User: An aspartate in a target loop sits between two positive side chains of the starting antibody Fv. The target is a PASTA domain-containing protein from Streptomyces, possibly just one domain.

Target: MAEVSPGVGKQVGTGDTVTLTLSKGPVMVEVPDVVGESVDEATRRLEAAGFEVEEDRGILGFFADEVKGQSVDGGDTAPKGSKITIEIG

Starting Fv: VH: EVKLVESGGGLVQPGGSLRLACATSGFKFSLIAFSWVRQPPGKALEWLGFIRRKKSGETTEYSASVKGRFTISRDNSQSSLYLQMNTLRAEDSATYYCARVNVFYGNIFLYWGQGTLVTVSA VL: DIVMTQSPSSLAVSAGEKVTMNCKSSQSLFNINKQKNYLAWYQQKPGQSPKLLIYWASTRHSGVPDRFTGSGSGTDFALTISSVQAEDLAVYYCKQSYYGMTFGGGTKLEIK

Computed backbone of the complex, before any changes:
Amino acid sequence: MAEVSPGVGKQVGTGDTVTLTLSKGPVMVEVPDVVGESVDEATRRLEAAGFEVEEDRGILGFFADEVKGQSVDGGDTAPKGSKITIEIG
Amino acid sequence: EVKLVESGGGLVQPGGSLRLACATSGFKFSLIAFSWVRQPPGKALEWLGFIRRKKSGETTEYSASVKGRFTISRDNSQSSLYLQMNTLRAEDSATYYCARVNVFYGNIFLYWGQGTLVTVSA
Amino acid sequence: DIVMTQSPSSLAVSAGEKVTMNCKSSQSLFNINKQKNYLAWYQQKPGQSPKLLIYWASTRHSGVPDRFTGSGSGTDFALTISSVQAEDLAVYYCKQSYYGMTFGGGTKLEIK
């Protein structure tokens, strides 16, 4: 069984041969800790690290500017280009 | 790789004290809140309390069953969480788990240690 | 103090059967600002630490099979396993996390 579903395997011996695929995982990037920051600053830092940002606002969050949570904890890793949701309000 | 490993369990007499430790690795400890949970043999899980992360002031909250007897603390420089248990009773006999709290998903426990057994017996 | 009541305390079913287990909270777990119920389900297999199955009452954690479904809101919640498999032998716990944290008493699932 090849582990091809999650990634691309690295070839051993030749670059053009179709063979058992060695998994090539996604590029993993450390997620900044943005809890307690303004929405603008949090977004800027997350985007600079290579993430897409999604906002999750509760009813009262329409008037808030402080990030209260993030979908991947700061200091953990996530795939580059993946979505990080920030909770506001 | 996220790891949590409890230690310090053992046999203790009623009225005694014991200090449990939870050593962690594979993540930035100071950015994370933690909880202690126990389970007497053959019985249900019981939440004991939690400690907030450094940025949130490291404040604690406890269940009514242990408030005043147990103290949760953390040492961010050692990436370690502690449970000081005083005035132990037979009903405190249990496997004790530490768990990492994820606030964004509703204060859930994604990562648990394997547990350390405490036996309070005369 | 919040009371979390699970029922039944145990049940045994044949592989492939559907099971539903219930969890009742003495107070509503619905947060109107966040529009979420602070209710999670954990699975504990014999000799293992618990692991998360469901959060926010109905959202499956990554890697949890589709046969596990959480439902309910407010005070009444359920975990349904649509086609029980042998590896589902475990005790299932609900946990509220709105007012401190409280586990239910657990439902033990056995496979005949």

What surrounds that aspartate?

Expert: It is target D33, numbering each chain sequentially, and it pairs with heavy-chain R53 and K55. Heavy-chain K28 pairs with target E30, and R100 with target D73 and D76. Heavy-chain F104 lies across the target's strands, while light-chain N33 meets the target loop G58 to L60. All structures and binding changes here are computed predictions, not measurements. Each variant is compared with the parent, the best design so far.

User: What do heavy-chain K to R at position 55, R to H at 100 and Y to H at 105 do?

Expert: They are predicted to be very harmful, and no reliable pose emerges. Histidine is short and mostly neutral, so it probably cannot reproduce the salt bridges of R100, though any of the three replacements could contribute.

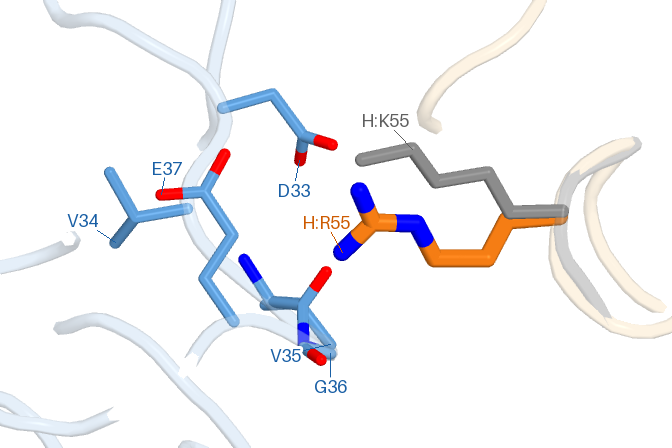
Heavy-chain K to R at 55, laid onto the parent's pose near target D33 and E37, with the old side chain gray, the new orange and target residues blue. Throughout, dashed lines are the polar contacts of just the one model drawn; the text counts only contacts that most of the models share.

User: And heavy-chain K to I at position 28, F to H at 104 and Y to I at 105?

Expert: This variant scores far below the parent, with its placement uncertain. Isoleucine cannot pair with target E30, and the CDR-H3 replacements may disturb the packing of both aromatic rings around target S71.

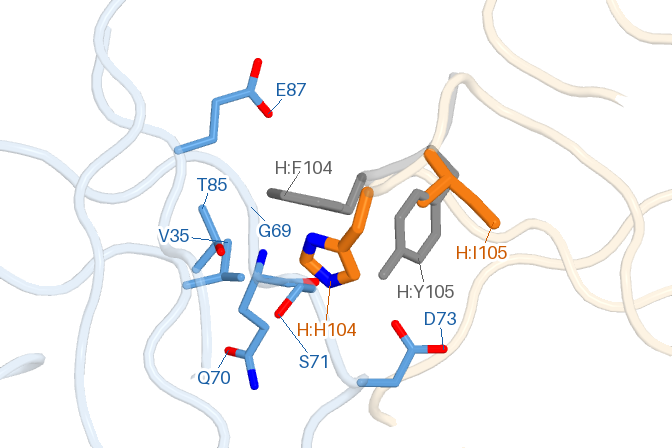
Heavy-chain F to H at 104 and Y to I at 105, laid onto the parent's pose near target Q70 and S71.

User: What about heavy-chain F to H at position 27 and F to W at 104, with light-chain N to H at 33?

Expert: The calculation strongly disfavors them and finds no dependable pose. Heavy-chain F27 only grazes target D76, but F104 rests on target G69, Q70, S71, T85 and E87, a patch that may suit phenylalanine specifically.

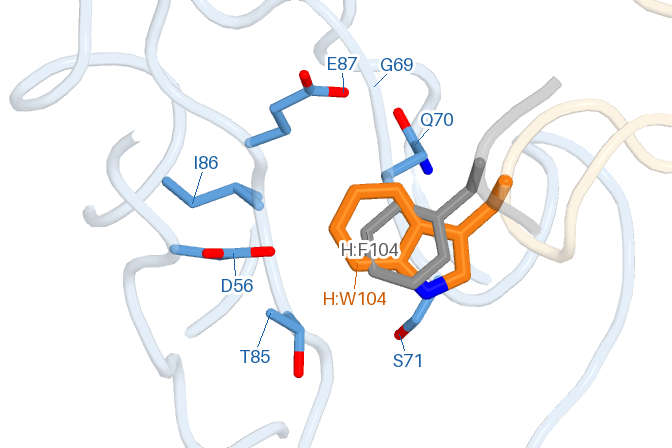
Heavy-chain F to W at 104 near target Q70, T85 and E87.

User: How about heavy-chain L to T at position 31 and R to D at 53, with light-chain N to Y at 33?

Expert: The predicted effect is strongly negative, leaving the pose unresolved. Aspartate at heavy-chain 53 would face target D33 with like charge, and threonine may cover less of target D33 and G74 than leucine does.

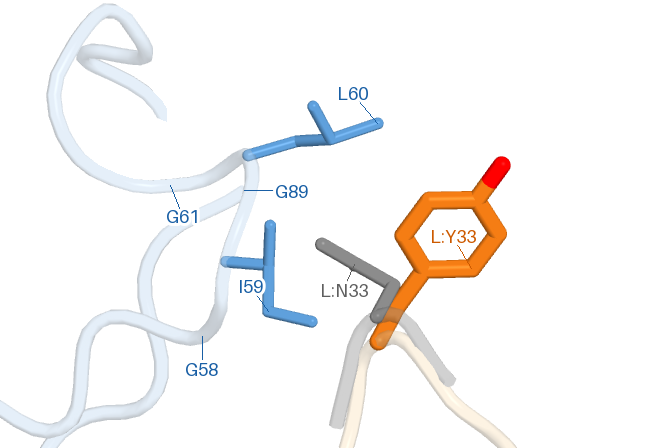
Light-chain N to Y at 33 near target G58, I59 and L60.

User: Take heavy-chain K to L at position 28 and L to K at 31, with light-chain N to F at 33.

Expert: They are predicted to destabilize the complex greatly, and no pose is trustworthy. Leucine gives up the charge facing target E30, and phenylalanine lacks a polar group for the backbone of target I59 and L60.

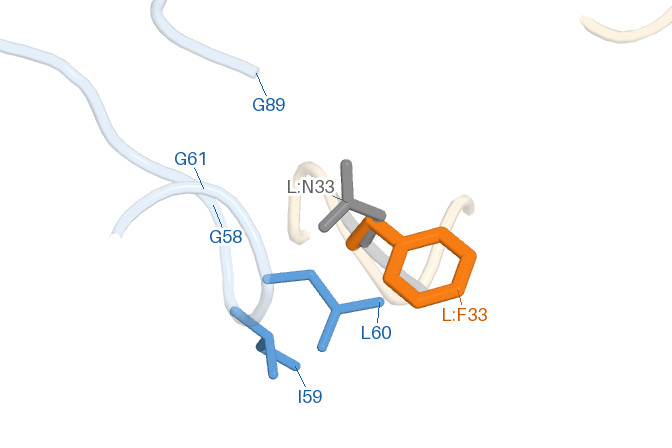
Light-chain N to F at 33 near target G58, I59 and L60.

User: And heavy-chain R to K at position 53 and N to Y at 102, with light-chain N to W at 33?

Expert: These score far below the parent, without a settled pose. Lysine keeps the charge facing target D33, so the two new rings are likelier suspects, particularly tryptophan against the target loop.

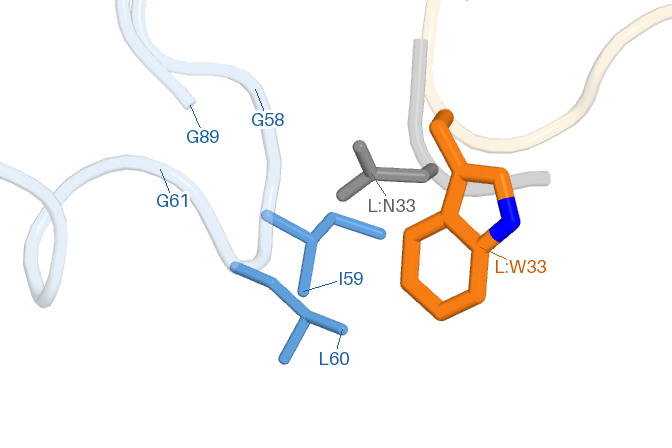
Light-chain N to W at 33 near target I59, L60 and G61.

User: What about heavy-chain I to M at position 32 and N to K at 102, with light-chain N to D at 33?

Expert: The calculation favors this variant, which becomes the parent. Heavy-chain M32 rests on target D73 as isoleucine did. K102 turns a glancing contact with D73 into a salt bridge and hydrogen-bonds to the target S71 backbone, while Y105 loses its bond there. Light-chain D33, similar in size to asparagine, still bonds to the backbone of target I59 and L60, though with less packing. No single replacement can take the credit.

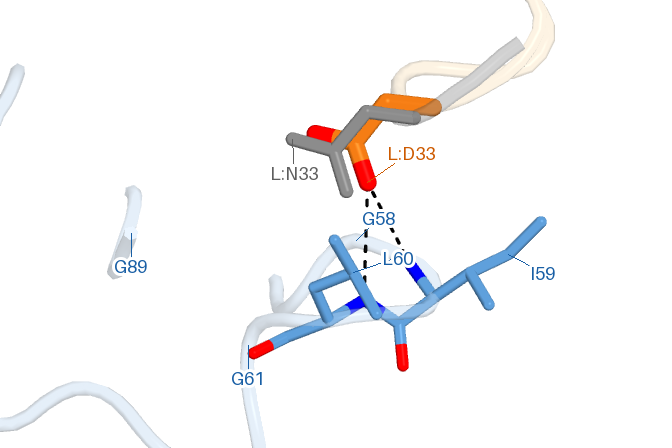
Light-chain N to D at 33 near target G58, I59 and L60.

User: How do heavy-chain M to Y at position 32 and light-chain D to L at 33 fare?

Expert: They are predicted to be very harmful, with no credible pose. Leucine's side chain cannot hydrogen-bond to the target loop, and tyrosine may crowd target D73.

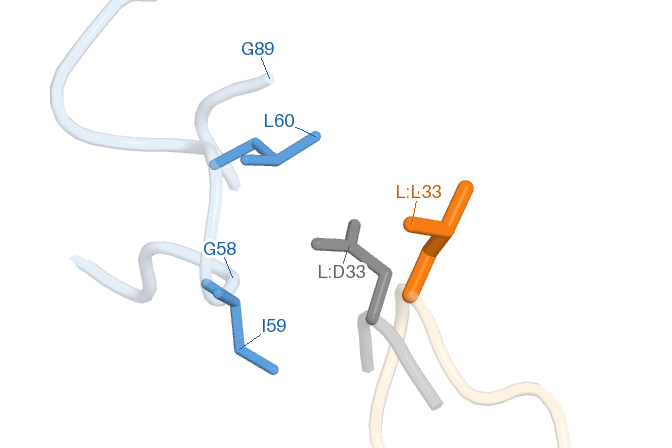
Light-chain D to L at 33, laid onto the parent's pose near target I59 and L60.

User: And heavy-chain L to M at position 31 and M to T at 32, with light-chain I to Q at 32?

Expert: The variant scores below the parent. Heavy-chain M31 keeps leucine's contacts, but the shorter T32 hardly reaches target D73, and light-chain Q32 loses a faint touch on target I59. Reduced packing may outweigh a new salt bridge from heavy-chain K102 to target D76.

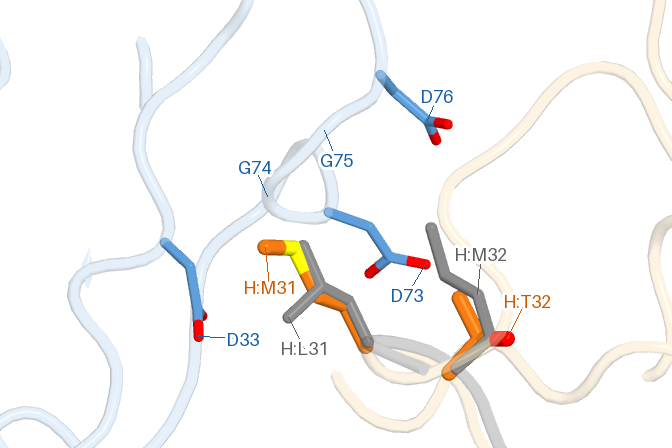
Heavy-chain L to M at 31 and M to T at 32 near target D33, D73 and G74.

User: What of heavy-chain R to K at position 53 and S to L at 56, with light-chain Y to L at 98?

Expert: They are predicted to be harmless but no real gain, so the parent stays. In CDR-H2, K53 keeps the bridge to target D33, K53 and L56 pack against target V35, and K55 gains a bridge to target E37. Possibly offsetting this, K55 nears the positive target R45, and heavy-chain K102 loses its bonds to target S71 and D73. Light-chain 98 makes no lasting contact either way.

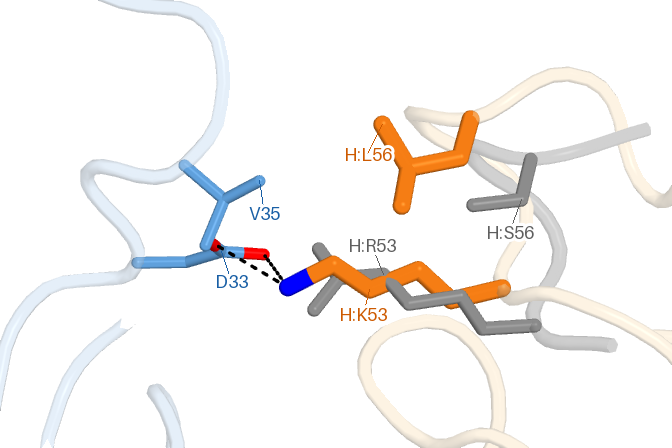
Heavy-chain R to K at 53 and S to L at 56 near target D33 and V35.

User: And heavy-chain R to K at position 53 and S to L at 56, with heavy-chain L to V at 110?

Expert: This set is predicted to stabilize the complex and is carried forward. Heavy-chain K53 again meets target D33 and V35, K55 reaches target E37, and K102 loses its bonds, while L56 only brushes V35. Neither heavy-chain 110 nor light-chain 98 steadily touches the target, so the contacts do not clearly explain the difference from the previous variant.

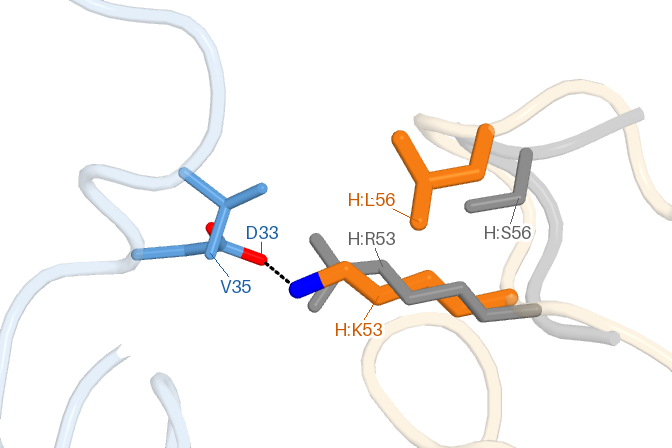
Heavy-chain R to K at 53 and S to L at 56 beside target D33 and V35.

User: How about heavy-chain Y to R at position 105 and light-chain D to E at 33?

Expert: The predicted effect is large and negative. In this parent, heavy-chain Y105 packs on target S71 and again bonds to its backbone, whereas arginine makes no stable contact. Glutamate keeps aspartate's charge but loses the bonds to target I59 and L60, suggesting that length matters. Heavy-chain K102 regains its bonds without rescuing the variant.

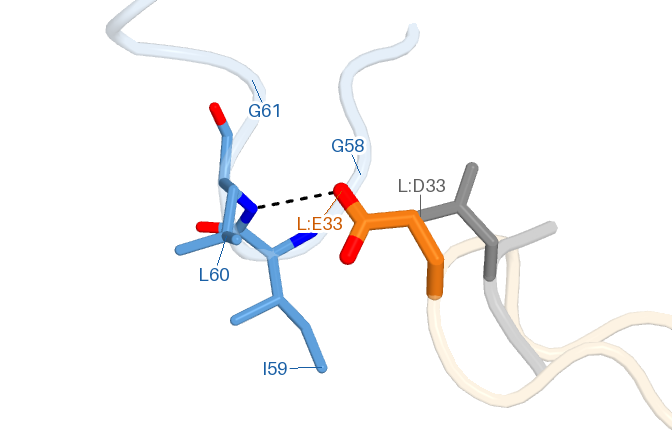
Light-chain D to E at 33 near target G58, I59 and L60.

User: Take heavy-chain K to R at position 55 and K to N at 102, with light-chain D to F at 33.

Expert: The calculation heavily disfavors them, and the pose is uncertain. Heavy-chain K55 bonds to the backbone of target D33 and V35 and bridges D33 and E37, an arrangement arginine may not match. Phenylalanine also removes the polar group facing target I59 and L60.

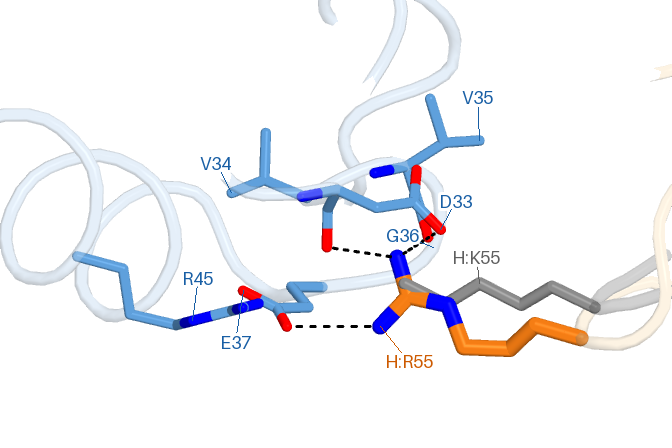
Heavy-chain K to R at 55 near target D33, E37 and R45.

User: What about heavy-chain R to Y at position 100 and Y to T at 105, with light-chain I to F at 32?

Expert: They score far below the parent and yield no convincing pose. Tyrosine cannot form salt bridges with target D73 and D76, and threonine may be too short to reach target S71.

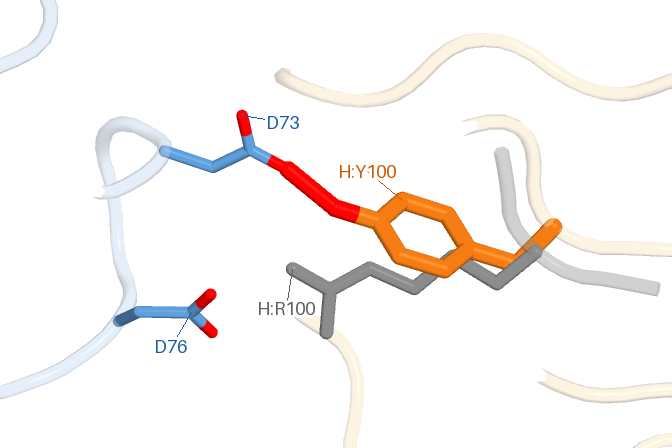
Heavy-chain R to Y at 100 near target D73 and D76.

User: And heavy-chain A to E at position 33 with N to D at 107?

Expert: The pair is predicted to be helpful and joins the parent. Neither position steadily contacts the target before or after, so the contacts offer no explanation. An indirect effect on CDR-H1 or CDR-H3 shape is possible.

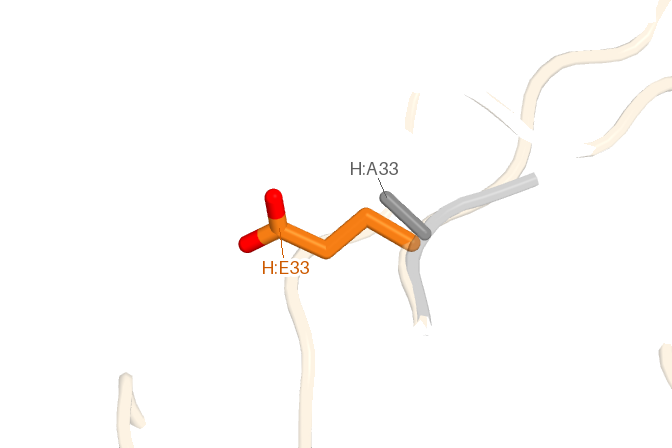
Heavy-chain A to E at 33, with no target residue close enough to draw.

User: How do heavy-chain L to Q at position 31 and K to Q at 102 fare, with light-chain I to T at 32?

Expert: They are predicted to destabilize the complex severely. Heavy-chain Q31 still packs on target G74 and adds a bond to the G75 backbone, but Q102 removes a positive charge near target D73 and D76. Light-chain T32 loses touch with target I59, and light-chain D33 stops packing on target G58 and L60, perhaps loosening that loop's fit.

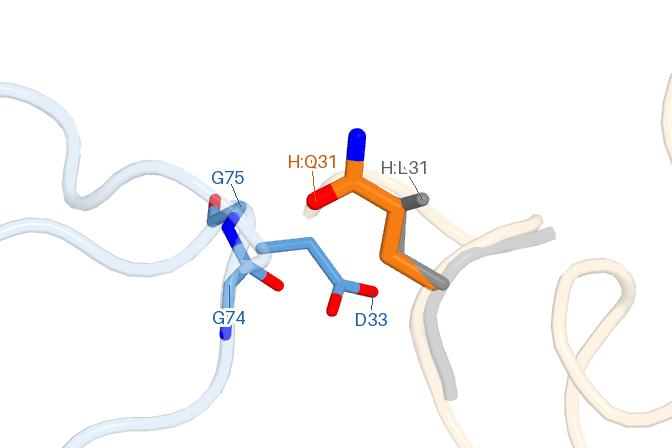
Heavy-chain L to Q at 31 near target D33, G74 and G75.

User: Which design is best overall?

Expert: The one carrying heavy-chain M32, E33, K53, L56, K102, D107 and V110 with light-chain D33. It scores far above the start, with a confidently predicted interface.

Final Fv: VH: EVKLVESGGGLVQPGGSLRLACATSGFKFSLMEFSWVRQPPGKALEWLGFIRKKKLGETTEYSASVKGRFTISRDNSQSSLYLQMNTLRAEDSATYYCARVKVFYGDIFVYWGQGTLVTVSA VL: DIVMTQSPSSLAVSAGEKVTMNCKSSQSLFNIDKQKNYLAWYQQKPGQSPKLLIYWASTRHSGVPDRFTGSGSGTDFALTISSVQAEDLAVYYCKQSYYGMTFGGGTKLEIK

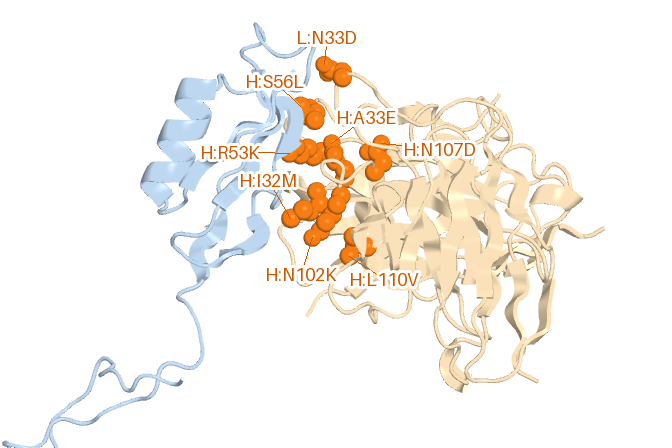
The final complex, with the target pale blue, the binder pale orange and side chains that differ from the start as orange spheres.

User: What does this target want from a binder?

Expert: The predictions favor positive side chains facing its acidic residues: heavy-chain K28 at target E30, K53 at D33, K55 at D33 and E37, and R100 at D73 and D76. They favor heavy-chain F104 and Y105 around target S71, and nonpolar packing from heavy-chain L31, M32 and L56 at target G74, D73 and V35. The light chain supplies K34 for target E87 and a short hydrogen-bonding side chain, aspartate or asparagine, at position 33.

Since replacements always come in groups, the cautions are inferences. The predictions argue against rings, leucine or glutamate at light-chain 33, against exchanging heavy-chain F104 or Y105, and against removing or reversing the charges that meet the target's acids.